The target is an S-protein homolog from Linum.

Target sequence: MTRSKPAVSQAKLLVTVTLATILFMARPTIQRTACVRNDLSDRILIVHCRSADDNLHAHLLDVKANISWSFNDNSELVRLTFFRCRLAVEDKRLSFNAYYQGTDIGGYDIEWSVRDDGVYLVTGDGNVESSPRQEWN

Starting binder sequence: MKVTTSNYSPSDDGSTQRAQLARIADEDGSISTLLAFAVESGASDEEIFEAFERLAKKKGTKDPRRAARAFLALVRRLR

Folding the sequences together gives this model.
């Protein structure tokens, strides 16, 4: 009569795998916020930001208006999170990377200031970088 | 994913591309700005046609509907 030790071991294995799966699925994710603000002197800004998984659609921003969005970094089991933004002011165009997972940009709250000569990163202490990360074309 | 905007007087109180296109046609009047938004927004053919026809009428264009069809064809080509 073999009382199945494999049956007890199977039950412990199932519980262990289930717990591991739950813990893996529940592992912490980092929530971030990105923001693009129209700091142009007197013009409406068109902003269209996208990632591989998310289309934020085009937005019309008045002077001093902004668009912001919250997201999480992707897990190692999926592709890395990045957002790329296309900007337009009348005939001028500008594209830039607003966020790329694994870069050391701006901590958890990333802010971009769009100005007459290009787009600037606002550092975590609220200071604007001295030169634009990308200029208008 | 949660997306918010902070316009002082947003034209998008639930945000329709029709309202944003109409605002460009009425307030800005720039064909270049209207084209950029039409291409980027993915607005429908009807919304784009309506906005350009409105702009064309304001500018006194002889045949606004024909001009709007040409504009829509340009948008499709650039998308």
């Amino acid at each position: 009569m073999t009382r199945s030790k494999p049956a007890v071991s199977q039950a412990k294995l199932l519980v262990t795998v289930t717990l591991a799966t739950i813990l893996f699925m529940a592992r912490p994710t980092i929530q971030r916020t990105a923001c693009v603000r129209n700091d142009l002197s007197d013009r409406i800004l068109i902003v269209h930001c996208r990632s591989a998984d998310d289309n934020l659609h085009a937005h019309l921003l008045d002077v001093k208006a902004n668009i912001s969005w919250s997201f999480n970094d992707n897990s190692e089991l999926v592709r890395l999170t990045f957002f790329r933004c296309r900007l337009a002011v009348e005939d001028k165009r500008l594209s830039f990377n607003a966020y790329y997972q694994g870069t050391d940009i701006g901590g958890y709250d990333i802010e971009w200031s769009v100005r007459d000569d290009g787009v600037y990163l606002v550092t975590g202490d609220g200071n604007v970088e001295s030169s634009p990360r990308q200029e208008w074309n | 994913m949660k997306v918010t905007t902070s316009n002082y007087s947003p034209s998008d109180d639930g945000s329709t591309q029709r309202a944003q296109l109409a605002r460009i046609a009425d307030e800005d009047g720039s064909i270049s700005t209207l084209l950029a938004f039409a291409v980027e927004s993915g607005a429908s053919d009807e919304e784009i046609f309506e906005a350009f026809e409105r702009l064309a009428k304001k500018k006194g264009t002889k045949d606004p509907r024909r001009a709007a069809r040409a504009f829509l064809a340009l948008v499709r080509r650039l998308r």

All structures and binding effects described here came from computation rather than measurement.

The first variant made the replacements S6T/S32K, in the binder's strand and second helix. The starting design had no reliable docked position, so neither serine had contacts to report. The pair was predicted to boost binding and became the parent. T6 formed a backbone hydrogen bond with target S68, while K32 packed against target E90 and D91 and made a salt bridge with D91. A positive charge plausibly suited that acidic loop, though the replacements were not tested separately.

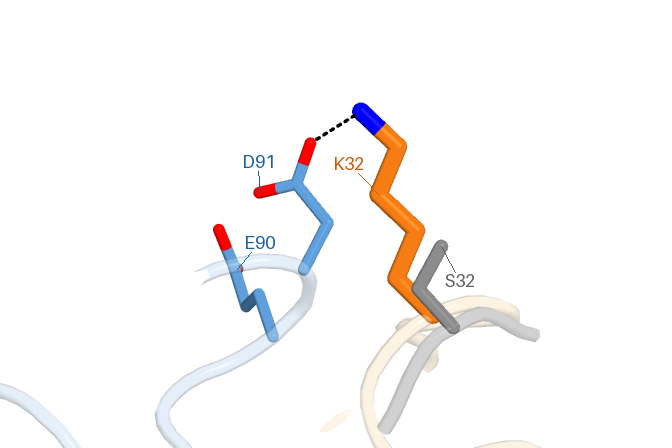
S32K beside target E90 and D91, with the old side chain gray, the new one orange and target residues blue. In every panel, a dashed line is a polar contact in that particular model; the text goes by what most predictions agree on, which may be fewer bonds.

E40K reversed a charge in the second helix, where the glutamate had hydrogen-bonded to target H48, rested against A58 and formed a salt bridge with R86. It was predicted to diminish binding sharply, and the binder could no longer be placed reliably. Lysine probably turned attraction to target R86 into repulsion.

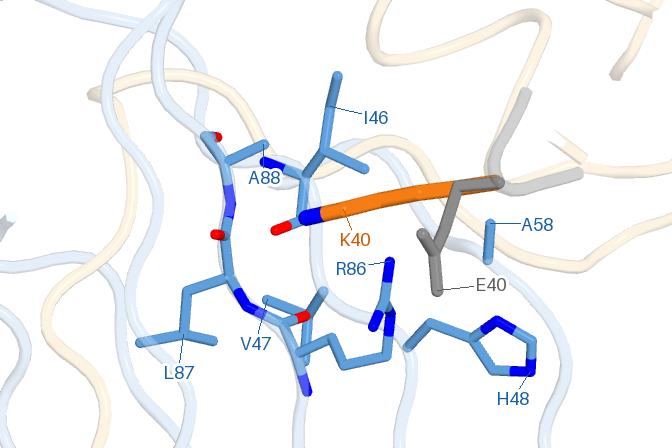
E40K overlaid on the parent's pose, near target H48, A58 and R86.

D12Q/T33S changed a loop residue with no lasting target contact and a second-helix residue that grazed target I46 and E90. This combination was expected to hurt, and its docking was uncertain. Such sparse contacts offered little explanation.

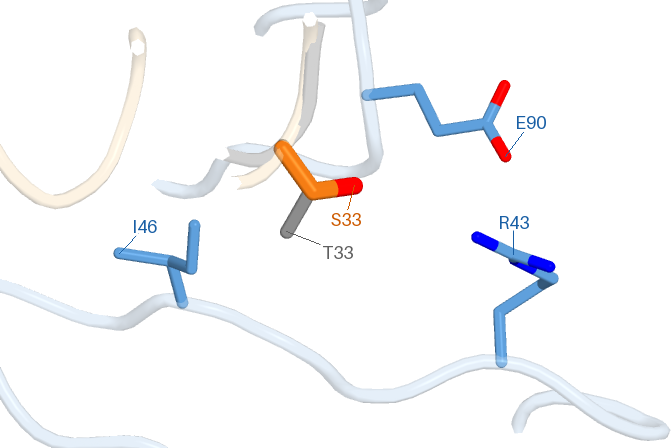
T33S with target R43, I46 and E90.

G42E added an acidic side chain to the loop after the second helix, where glycine had made no consistent contact. The variant was predicted to stabilize the complex greatly and was carried forward. E42 hydrogen-bonded to target N55 and H57, the binder shifted, and its M1 gained packing against target D54, L56 and F83. The glutamate apparently reached polar partners that glycine could not, and the repositioning may have added to the benefit.

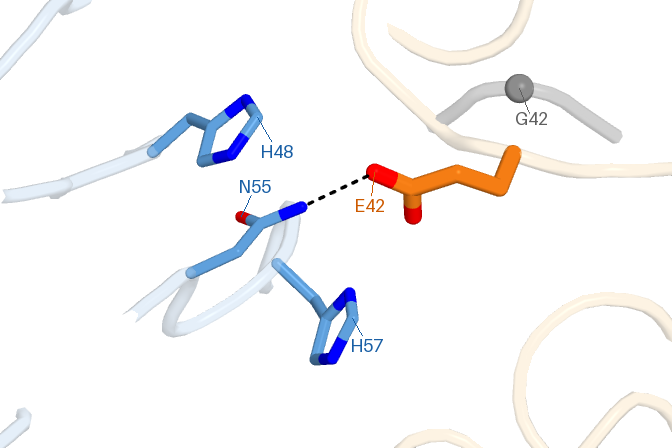
G42E with target H48, N55 and H57.

A25G removed a methyl group from the first helix, at a site with no steady target contact. It was predicted to diminish binding. Glycine made no contact either, although binder E40 picked up packing with target I46. Because glycine favors helices much less than alanine does, the cost may have arisen within the binder.

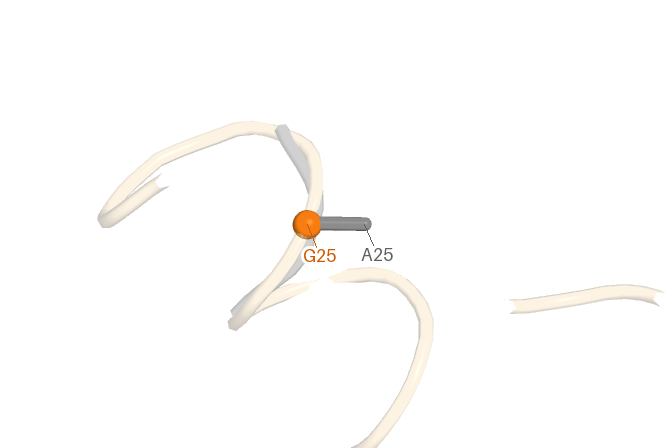
A25G, with no target residue close enough to draw.

R23M/E40R altered both the first helix's salt bridge to target D62 and the second helix's salt bridge to target R86. Together they were expected to hurt badly, and no dependable binding mode emerged. Methionine could not form an ion pair, and arginine would have faced another arginine, so either may have contributed.

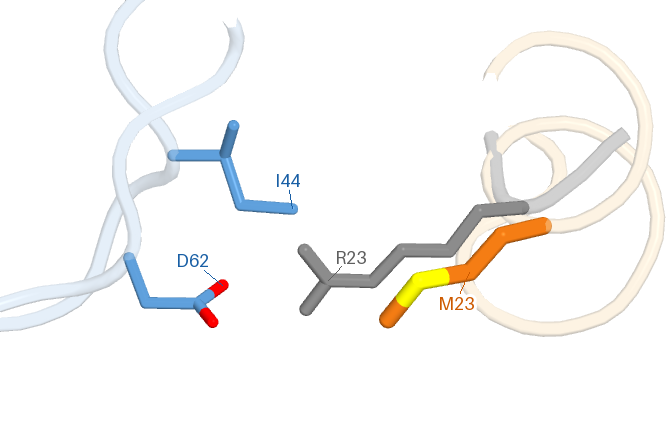
R23M overlaid on the parent's pose, near target I44 and D62.

R23E/E40D changed those same partners of target D62 and R86, with both positions now acidic. The variant was predicted to destabilize the complex severely, leaving its arrangement unresolved. E23 presumably repelled target D62. D40 kept the negative charge with a shorter reach, but its own effect could not be separated.

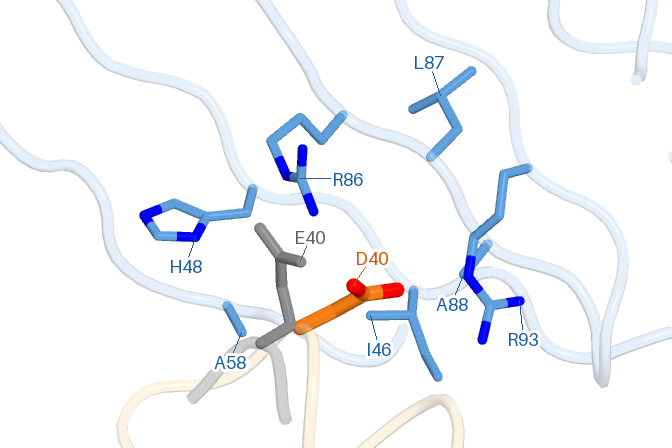
E40D overlaid on the parent's pose, near target H48, R86 and R93.

In V3W/E42K, the strand valine had packed against target L56 and I67, and the loop glutamate had hydrogen-bonded to target N55 and H57. The pair was predicted to diminish binding greatly, with no trustworthy placement. Tryptophan may have been too bulky for the valine's site, and lysine could not accept hydrogen bonds as glutamate did.

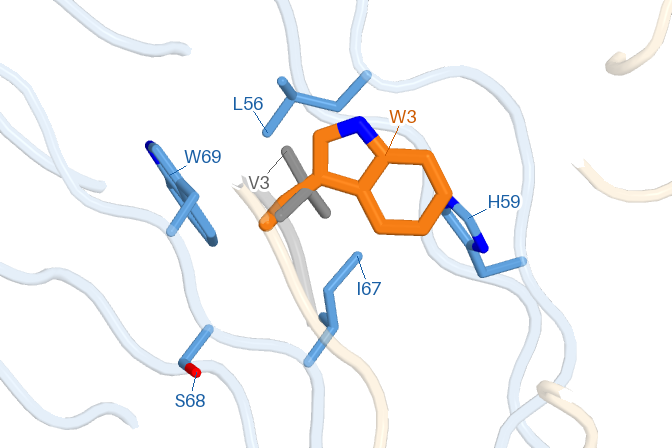
V3W with target L56, I67 and W69.

A36G trimmed a second-helix residue that lay lightly against target I46, A88, E90 and R93. It was expected to hurt considerably. Glycine kept only faint contact with I46 and R93. Binder E40 gained packing on target I46 but lost its side-chain hydrogen bond to H48, and binder V3 left target L56. The methyl group probably filled a small space while steadying the helix.

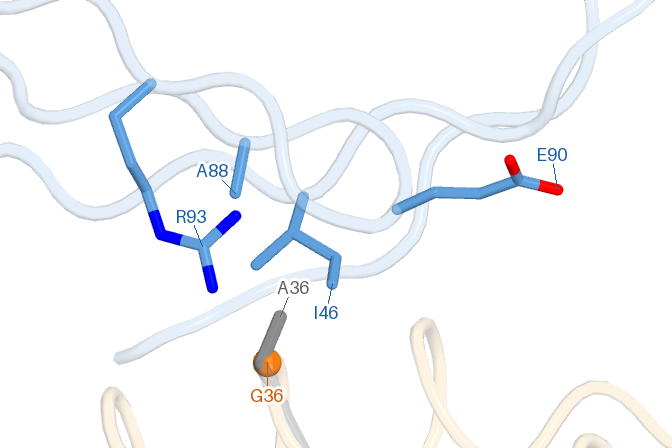
A36G with target I46, A88, E90 and R93.

R23E alone reversed the charge that paired with target D62. This was predicted to destabilize the complex markedly, and the binder found no convincing position. Position 23 thus mattered by itself, most likely because an acid there both broke the salt bridge and repelled the aspartate.

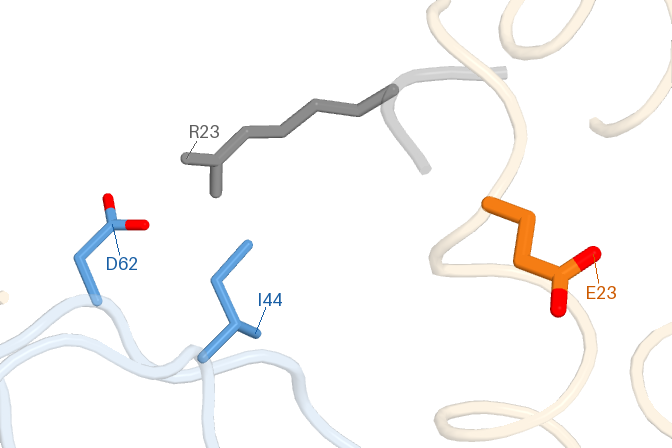
R23E overlaid on the parent's pose, near target I44 and D62.

A36R/E40K put long, basic side chains in place of the alanine near target A88 and R93 and the glutamate paired with target R86. It was predicted to diminish binding steeply, and docking became uncertain. E40K had already done this in an earlier parent, so any crowding or repulsion from R36 remained conjecture.

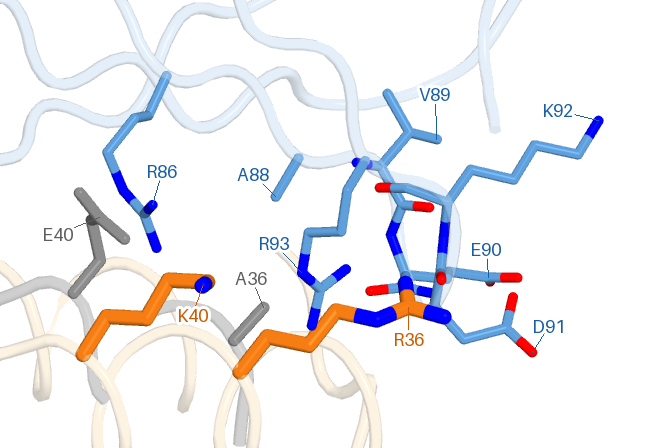
A36R/E40K overlaid on the parent's pose, near target R86, A88, E90 and R93.

S11W/E40T replaced a loop serine without steady contacts and the glutamate that engaged target H48 and R86. The variant was expected to hurt substantially. W11 found no partner, while T40 packed on target I46 and made backbone hydrogen bonds to H48 and R86, without a salt bridge. Binder E42 gained a salt bridge to target R50 and packing on H48 but lost its bond to H57, and binder K32 lost packing on target E90. The missing charge at position 40 was a likely cause, though W11 could not be excluded.

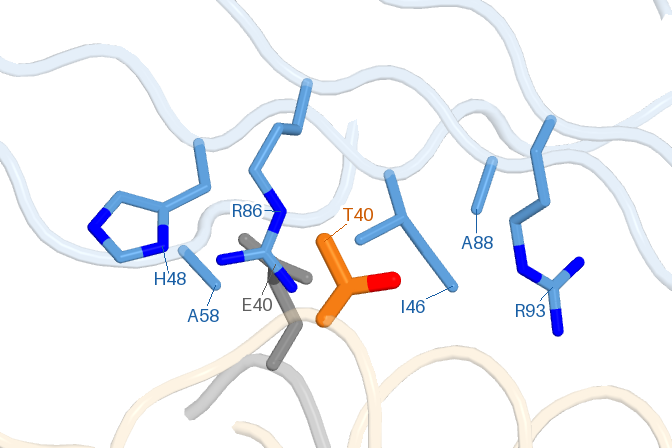
E40T with target I46, H48 and R86.

K2E/S30I changed a strand residue whose backbone paired with target S70 and a loop residue that brushed target E90. The pair was predicted to destabilize the complex strongly, and no reliable pose remained. The contacts did not explain this well, since glutamate can make the same backbone bonds as lysine.

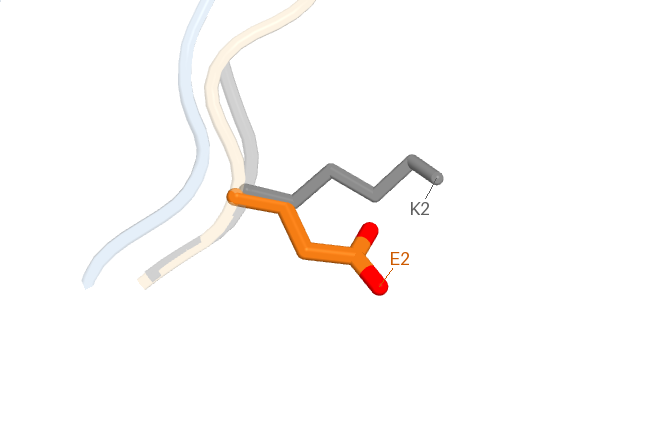
K2E, with no target residue close enough to draw.

Q17N shortened a first-helix side chain that had no persistent target contact. It was predicted to boost binding and became the parent. N17 also stayed clear of the target, and binder N7 lost its packing on target A65, so the contacts left the gain unexplained.

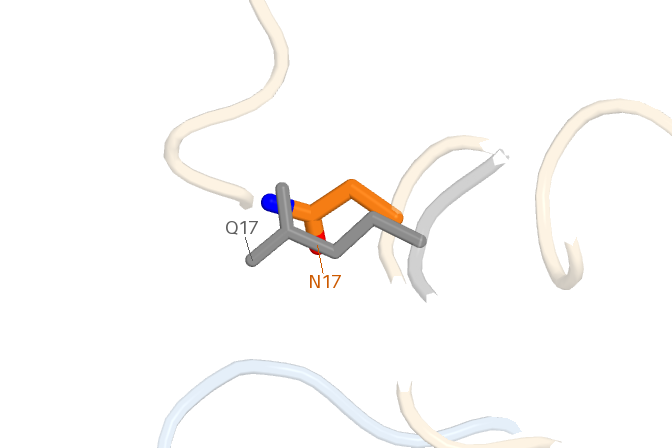
Q17N, with no target residue close enough to draw.

V3I/D28Y/F52L spanned the strand and the first and third helices. In this parent, neither V3 nor F52 touched the target steadily, and D28 only skimmed target I44. The combination was expected to help, and all three replacements were kept. I3 packed against target L56 and I67, Y28 packed on target I44 and hydrogen-bonded to D62, and L52 made no steady contact. Meanwhile, binder E40 lost its side-chain hydrogen bond to target H48 and its packing on H48 and A58. Better coverage of hydrophobic surface may have outweighed those losses, but no single replacement could be credited.

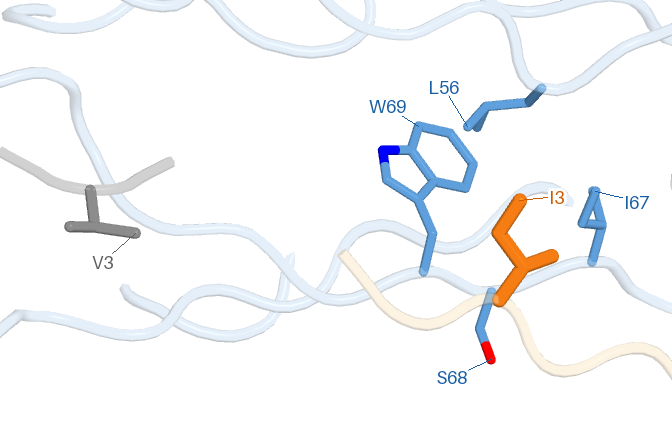
V3I with target L56, I67 and W69, the old binder overlaid on the new pose.

L21N made a first-helix residue polar at a site without steady target contact. It was predicted to diminish binding drastically, and the binder's position became undefined. The leucine may have supported the binder's own hydrophobic core, a role asparagine would fill poorly.

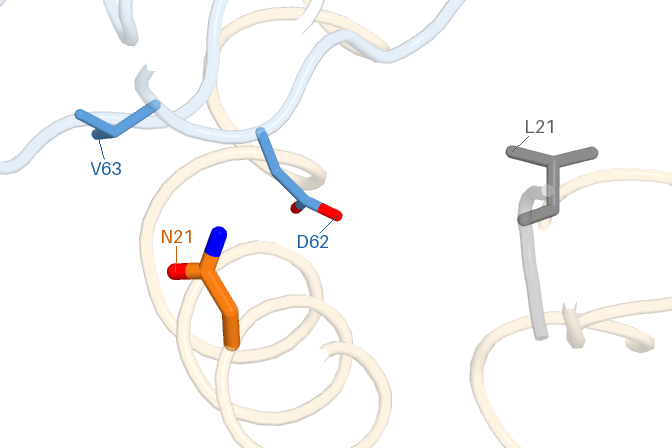
L21N overlaid on the parent's pose, near target D62 and V63.

In D12E/Q20H/L21N, only Q20 had engaged the target, hydrogen-bonding to the backbone of A58 and L60 and packing on L60. The variant was expected to hurt greatly and gave no credible docking. Histidine might have disrupted those bonds, but L21N alone was enough to account for the result.

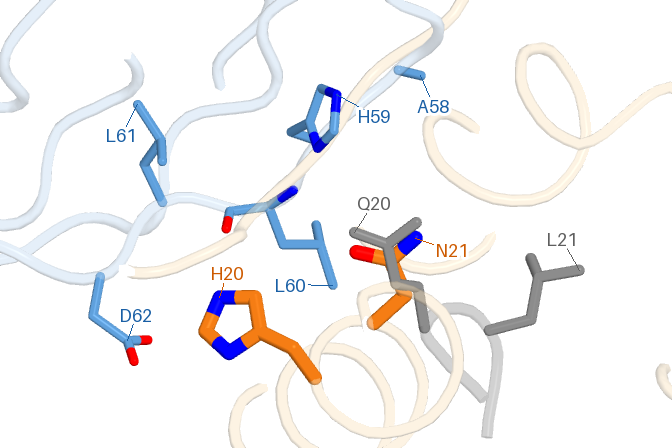
Q20H/L21N overlaid on the parent's pose, near target A58, L60 and D62.

A25G was tried in the newer parent, where the alanine still had no steady target contact. It was again predicted to destabilize the complex. G25 remained away from the target; binder E40 regained its side-chain hydrogen bond and packing with target H48, but binder Q20 lost its bond to the backbone of target A58. A less stable first helix would fit both results at this position.

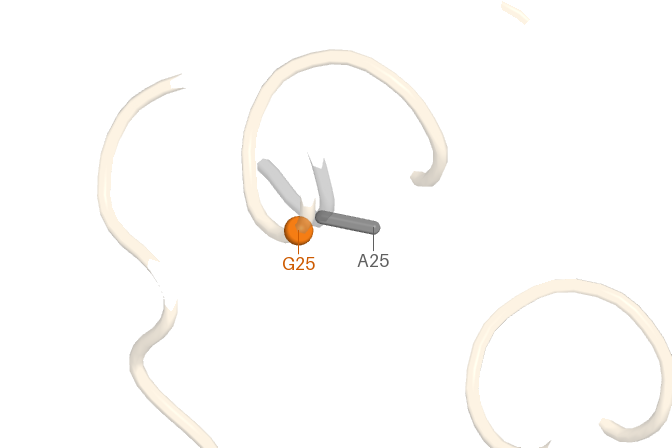
A25G, with no target residue near enough to show.

R23Q/Y28E/E42Q changed the arginine paired with target D62, the tyrosine touching target I44 and D62, and the glutamate bonded to target N55 and H57. It was predicted to diminish binding heavily, with no settled pose. Removing a salt bridge while placing an acid near target D62 was probably costly, and the share due to Q42 was unknown.

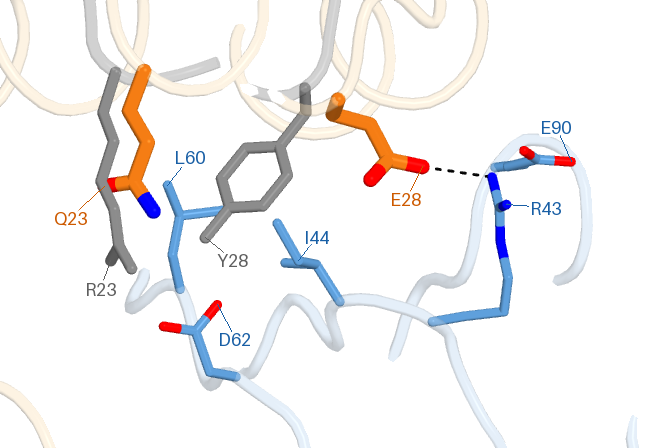
R23Q/Y28E with target R43, I44, L60 and D62.

The best design overall carried V3I/S6T/Q17N/D28Y/S32K/G42E/F52L. It was predicted to bind far better than the start, with a confidently modelled interface.

Final binder sequence: MKITTTNYSPSDDGSTNRAQLARIADEYGSIKTLLAFAVESEASDEEIFEALERLAKKKGTKDPRRAARAFLALVRRLR

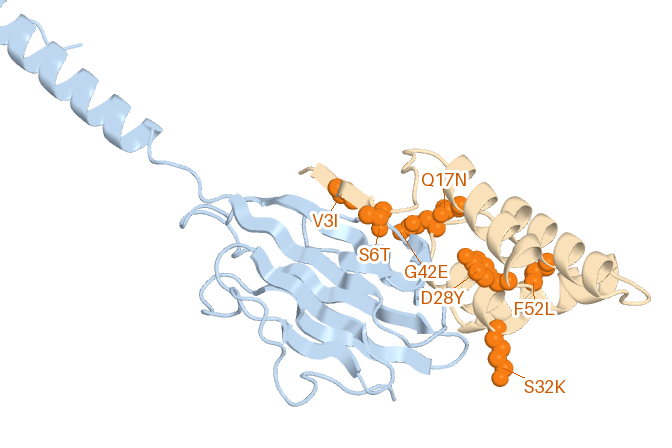
The final complex, with the target pale blue, the binder pale orange and side chains that differ from the start as orange spheres.

For this target, the predictions favored a binder strand whose backbone at positions 2, 4 and 6 paired with target S70, S68 and N66. Hydrophobic side chains accompanied it: binder M1 lay against target W69, F71 and F83, and binder I3 against target L56 and I67. From the helices, binder I24 and F37 covered target L60, with F37 also reaching I46, A58 and H59, although neither position was varied.

Around that packing, the predictions favored matched polar groups: arginine at binder position 23 for target D62, glutamate at 40 for target R86, and glutamate at 42 for target N55 and H57. Lysine at 32 for target D91, tyrosine at 28 for target I44 and D62, and glutamine at 20 for the backbone of target A58 and L60 also fitted, though none was tested alone. The clearest things to avoid were charge reversal at binder positions 23 and 40, glycine in place of the helical alanines at 25 and 36, and asparagine in place of the leucine at 21.